User: How does this starting minibinder sit on its target, the bacillithiol system redox-active protein YtxJ from Croceimicrobium?

Target: MNIRTLTDPAQFEEIDQVSEQEFAIIFKHSTRCVISAMAWNRLQRDWDEHLSDLPVYFLDLIKYRTTSDAVSRHYGVDHESPQLILLKEGRVQYQTSHNGINVKDIKELVNG

Starting binder: DDLDPDDLLELLVEMFYFARDFLKENGGSIDPDDIPVDDINLDDQDLLLEQFFESIVRFVGRQLDDATARRFEREMREFIEDFRARKRRQ

The two are predicted to dock like this:
Amino acid sequence: MNIRTLTDPAQFEEIDQVSEQEFAIIFKHSTRCVISAMAWNRLQRDWDEHLSDLPVYFLDLIKYRTTSDAVSRHYGVDHESPQLILLKEGRVQYQTSHNGINVKDIKELVNG
Amino acid sequence: DDLDPDDLLELLVEMFYFARDFLKENGGSIDPDDIPVDDINLDDQDLLLEQFFESIVRFVGRQLDDATARRFEREMREFIEDFRARKRRQ
């Protein structure tokens, strides 16, 4: 899995640029939430080798609350914890939360 | 009798929704960030469930009178047992 960290709203320009030629993912994680830990673990466990280059921007929403708020404002999505946001050309293509976070749905969107 | 990881995630999410629906009917609200668990260990399912359950019951109980809080805890325990029973039949 190609994991990057998201800590600062200044990074949205990079994320949008990366998503112009390929997809990008923002994963909002809460270090104190069991559901978030389980969802992240499942995503890593099931990660398909064909998706290995897809950048996943991991956001610790407890540590970087201002950046988490900025994600919601910049991309126009309501906050959830955990939350997965799939981006293409700087636009949200798909978002899901909790047990809706799974590799199968990501593959269908990326490959379709 | 441990649940597989996918069933465990499903149970945790359903426990959260159970609490949310219960509170909505009783004048309260809950968010996943309201149910903190420190030092999460995904390899100890019994401890994880116990910690998550205790966190939910503590937060929900603060919003309810004692009788309603006890009813919530009892119903949540029954919910967990029913979930486990359904998974054993599958």

Reply: The binder's first helix lies against target Val34, Ile35, Met38, His98 and Asn99, with binder Asp6 forming salt bridges to target Arg42 and Arg45. A binder loop runs past target Arg32 to Asn41, and the second helix adds Leu48 and Phe52 against target Val34. All structures and binding effects here are computed, with no experimental confirmation.

User: What does the binder mutation G28V do?

Reply: The modelled interface improves, and this variant becomes the parent. Neither residue makes steady target contact from this loop position, so valine may act by restricting the backbone. Binder Phe16 now meets target Ile35 as Leu9 leaves it, while binder Leu12 reaches target Met38 and binder Asp33 hydrogen-bonds to target Ser30.

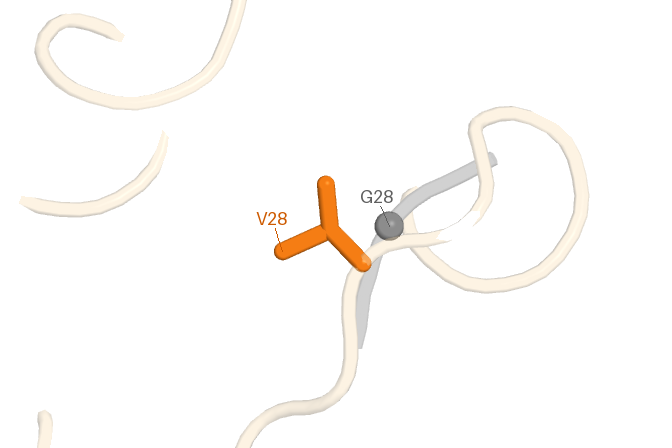
G28V, with no target residue near enough to draw; close-ups show old side chains in gray, new ones in orange and target residues in blue. These views use one predicted model apiece and draw its polar contacts as dashes; the description keeps to bonds found in a majority of the models.

User: And F59A, in the second helix?

Reply: It scores level with the parent, which stays. Neither the ring nor the alanine has a steady target contact.

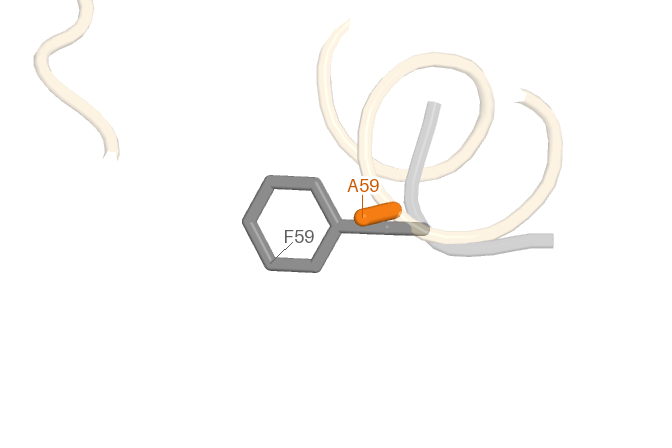
F59A, with no target residue close enough to show.

User: What about P36E in the loop?

Reply: It is a poorer predicted binder. Glutamate keeps proline's packing against target Arg32 and adds a salt bridge to it, but binder Leu12 loses target Met38. Proline's rigidity may be worth more than the new charge pair.

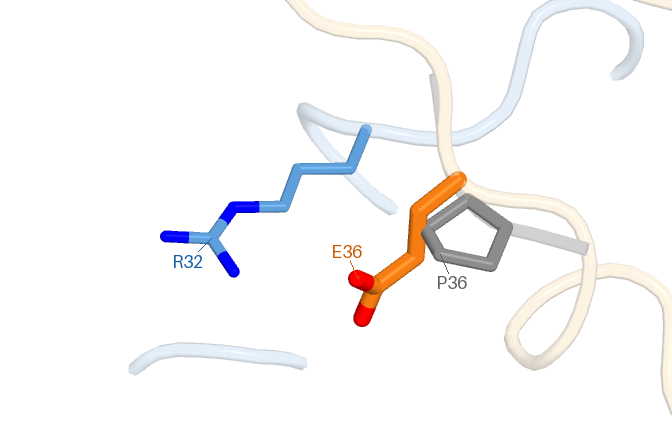
P36E beside target Arg32.

User: How does F16H fare?

Reply: The modelled interface deteriorates sharply. Histidine still touches target Ile35, but a smaller, polar ring probably suits that hydrophobic side chain less well. The binder's Leu12 contact with target Met38 and Asp33 bond to target Ser30 also disappear.

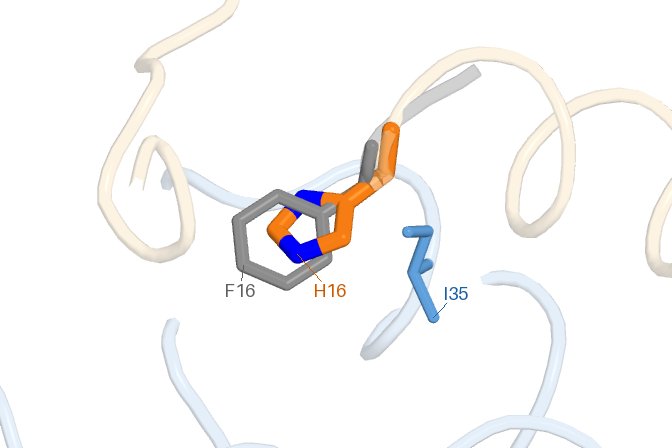
F16H beside target Ile35.

User: What happens with D33N?

Reply: It underperforms in silico. Asparagine keeps the hydrogen bond to target Ser30, though binder Leu12 slips off target Met38. Since the two side chains have similar shapes, the negative charge may matter here.

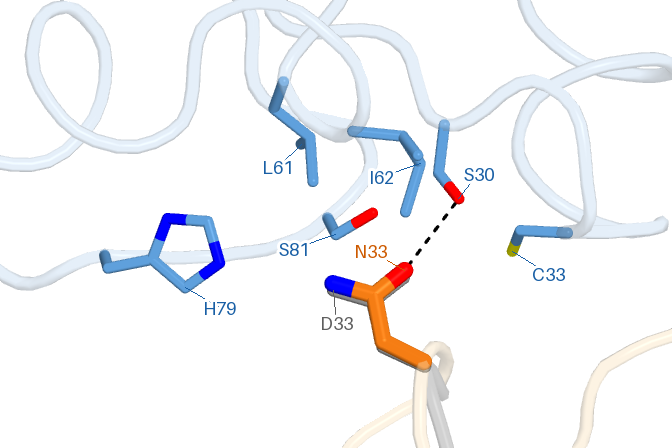
D33N among target Ser30, Cys33, Leu61, Ile62, His79 and Ser81.

User: And E10P, in the first helix?

Reply: The predicted effect is strongly negative. Both residues only graze target Asn99, but proline lacks the backbone NH used in helical hydrogen bonding and probably distorts the helix. Binder Leu9 picks up new packing, while binder Asp6 loses its salt bridge to target Arg42 and binder Ile40 leaves target Arg32.

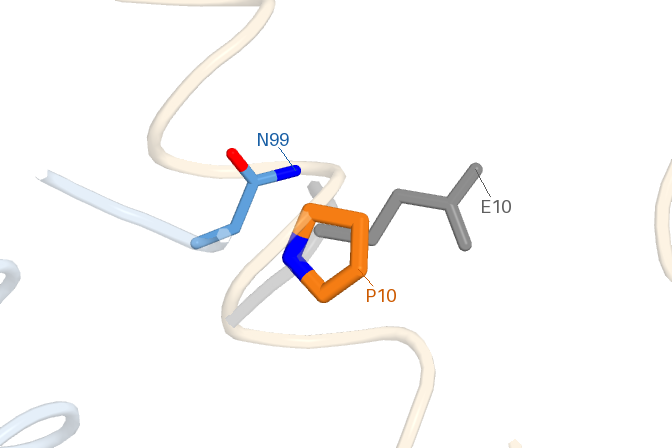
E10P near target Asn99.

User: What about E14A+F52Y?

Reply: The pair scores below the parent. Binder position 14 has no steady target contact either way. Tyr52 keeps target Val34 but loses Ile35, and binder Val13 leaves target His98. A hydroxyl may fit this hydrophobic patch poorly, though the mutations cannot be judged separately.

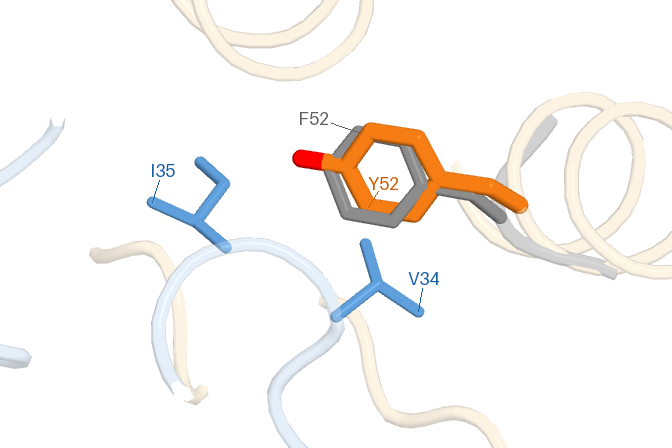
F52Y beside target Val34 and Ile35.

User: How about I40K+F52I?

Reply: It is a far poorer predicted binder, and the model cannot place it reliably. In the parent, Ile40 rests on target Arg32, Cys33, Val34 and Ala37, and Phe52 covers target Val34 and Ile35. A charge at the former, less bulk at the latter, or both could be responsible.

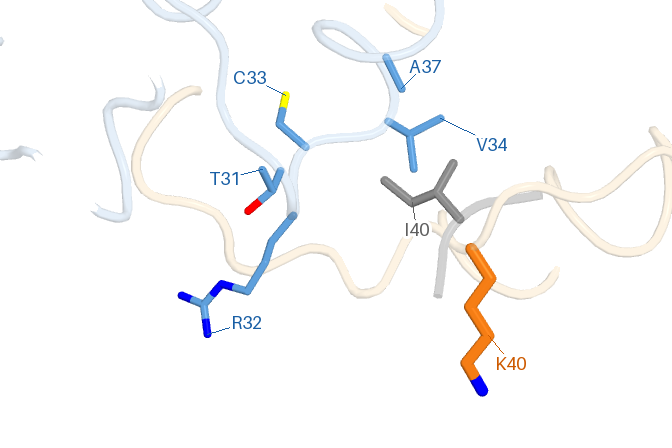
I40K laid onto the parent's pose, near target Thr31, Arg32, Cys33, Val34 and Ala37.

User: What does P32A do in the loop?

Reply: It outperforms in silico and becomes the parent. Proline only brushes target Cys33, Ser81 and His98, and alanine brushes the first two. Binder Asp33 switches its hydrogen bond from target Ser30 to His79, so the loop may be settling differently. The contacts leave the gain largely unexplained, especially as binder Asp31 approaches the like-charged target Glu80.

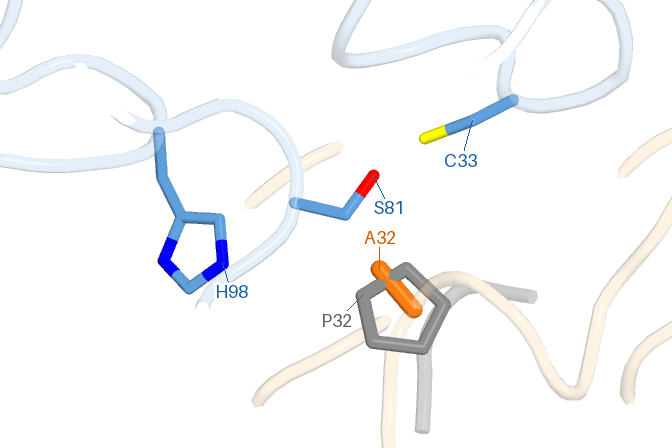
P32A near target Cys33, Ser81 and His98.

User: And L9T, in the first helix?

Reply: This scores far below the parent. Leucine spans target Met38, Arg42 and Asn99, whereas threonine reaches only Met38, and binder Asp6 loses its salt bridge to target Arg42. Threonine is probably too short and polar here, and it favors helices less.

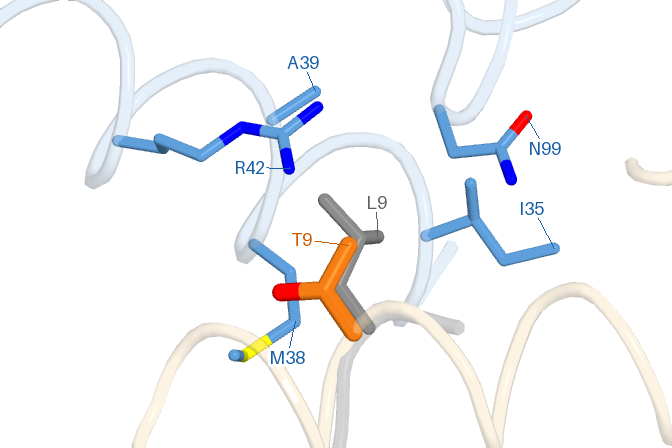
L9T with target Ile35, Met38, Ala39, Arg42 and Asn99.

User: What about L8M+F52K?

Reply: The predicted effect is severely negative, with no dependable binding arrangement. The parent's Leu8 touches target Met38, and its Phe52 lies on target Val34 and Ile35. Lysine on that hydrophobic patch is the likelier cause, but it is not tested alone.

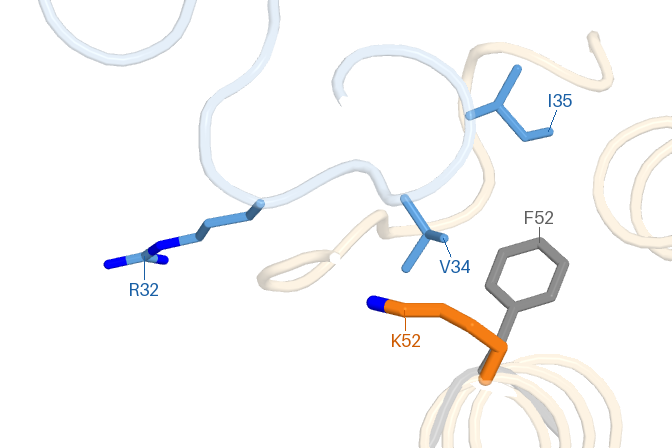
F52K laid onto the parent's pose, near target Arg32, Val34 and Ile35.

User: How does D6F+V37K do?

Reply: It underperforms by a wide margin in silico. Phe6 lies against target Arg42 but gives up the salt bridges to Arg42 and Arg45. Lys37 touches target Thr31 through Val34 without valine's backbone hydrogen bond to Arg32. Binder Asp33 also loses its bonds to target His79 and Ser81. Either mutation could be costly.

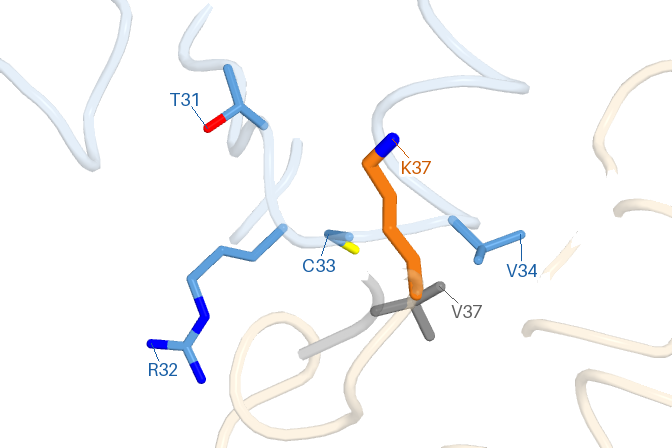
V37K with target Thr31, Arg32, Cys33 and Val34.

User: And V13A+F72V?

Reply: This is a better predicted binder and the new parent. Val13 touches target Ile35, His98 and Asn99, while alanine keeps only Asn99. Binder position 72, in the third helix, has no steady target contact either way. Binder Leu9 gains target Ala39, binder Asp31 bonds to the backbone of target Ser81, and binder Asp33 trades target His79 and Ser81 for Ser30. Alanine may let the helix seat better, though neither mutation can take sole credit.

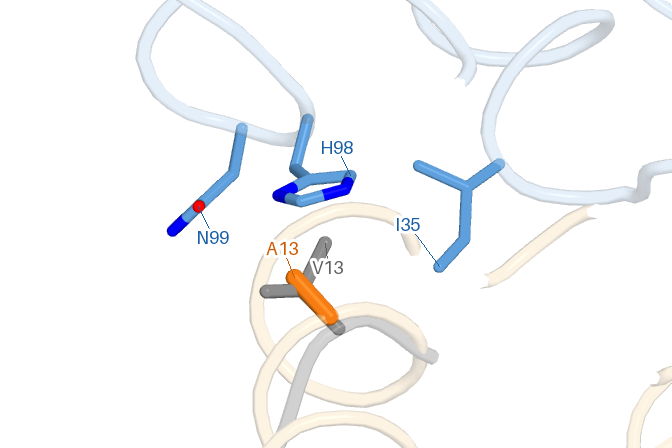
V13A near target Ile35, His98 and Asn99.

User: What does L12W do?

Reply: The modelled interface deteriorates. Tryptophan keeps leucine's contact with target Val34 and adds Met38, but binder Phe52 loses target Ile35. The large ring may crowd the neighboring packing.

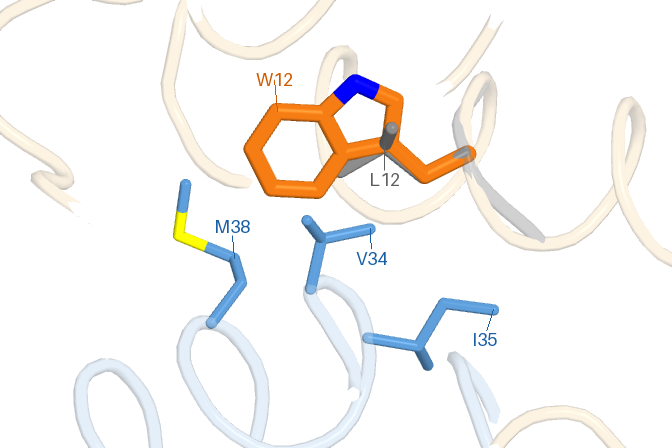
L12W with target Val34, Ile35 and Met38.

User: How about L8Q?

Reply: The predicted effect is neutral, so the parent stays. Glutamine lies against target Met38 as leucine does, suggesting that this position tolerates a polar tip.

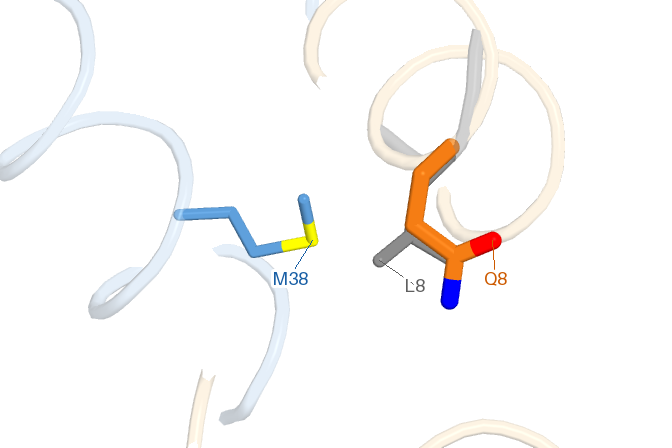
L8Q beside target Met38.

User: And I40M in the loop?

Reply: It scores about the same as the parent and is not kept. Methionine holds target Arg32, Cys33 and Val34 but loses Ala37, and binder Val37 and Leu42 shed some packing. Another hydrophobic side chain of similar size seems adequate.

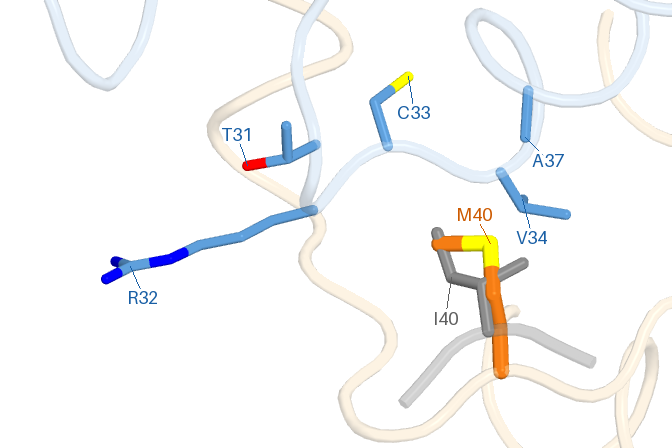
I40M with target Thr31, Arg32, Cys33, Val34 and Ala37.

User: What happens with V37F?

Reply: It scores below the parent. The backbone hydrogen bond to target Arg32 and the contact with Val34 survive. However, binder Pro36 leaves target Arg32, and binder Ile40 leaves target Arg32 and Cys33, suggesting that the bulkier ring displaces its loop neighbors.

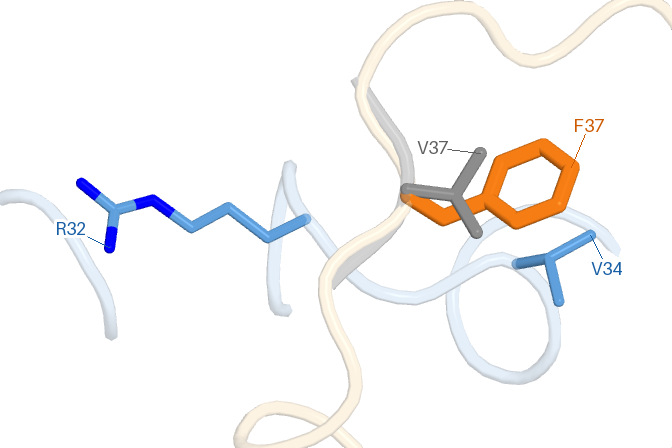
V37F beside target Arg32 and Val34.

User: What about A32P+D38R?

Reply: The predicted effect is negative. The restored proline rests on target Ser81, which alanine only brushes, but binder Asp31 loses its bond to that serine's backbone and binder Ile40 leaves target Arg32. Binder position 38 has no steady target contact either way. The result fits the earlier preference for alanine at 32, though the arginine may contribute.

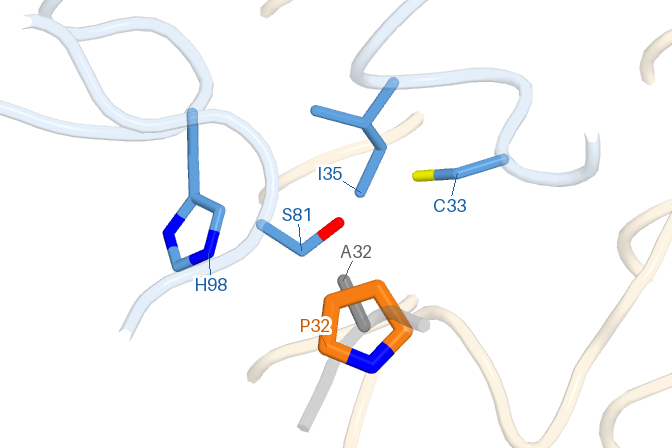
A32P near target Cys33, Ile35, Ser81 and His98.

User: Which design comes out best overall?

Reply: The one carrying V13A+G28V+P32A+F72V, which is a far better predicted binder than the start and has a confidently modelled interface.

Final binder: DDLDPDDLLELLAEMFYFARDFLKENGVSIDADDIPVDDINLDDQDLLLEQFFESIVRFVGRQLDDATARRVEREMREFIEDFRARKRRQ

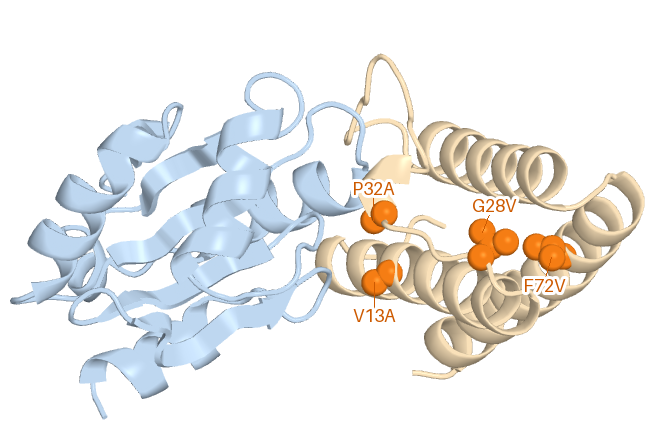
The final complex, with the target pale blue, the binder pale orange and side chains that differ from the start as orange spheres.

User: So what does this target want from a binder?

Reply: The predictions favor well-fitted hydrophobic cover for target Val34, Ile35 and Met38. On the binder, that means leucine at 9 and 12, phenylalanine at 16 and probably 52, compact valine at 37, and isoleucine or methionine at 40, supported by Leu42 and Leu48.

Around that patch, the best model pairs binder Asp6 with target Arg42 and Arg45, binder Asp33 with target Ser30 and Arg65, and binder Tyr17 with target His98. The backbone of binder Val37 bonds to target Arg32. The binder loop does best with valine at 28, alanine at 32 and proline at 36. Alanine at 13 is favored in combination with valine at 72, while positions 8 and 59 tolerate the changes tried.

The predictions argue against proline at binder position 10, smaller polar residues at 9 or 16, large rings at 12 or 37, and removing the charge at 33. Lysine at 37, 40 or 52 also looks risky, though it appears only alongside other mutations.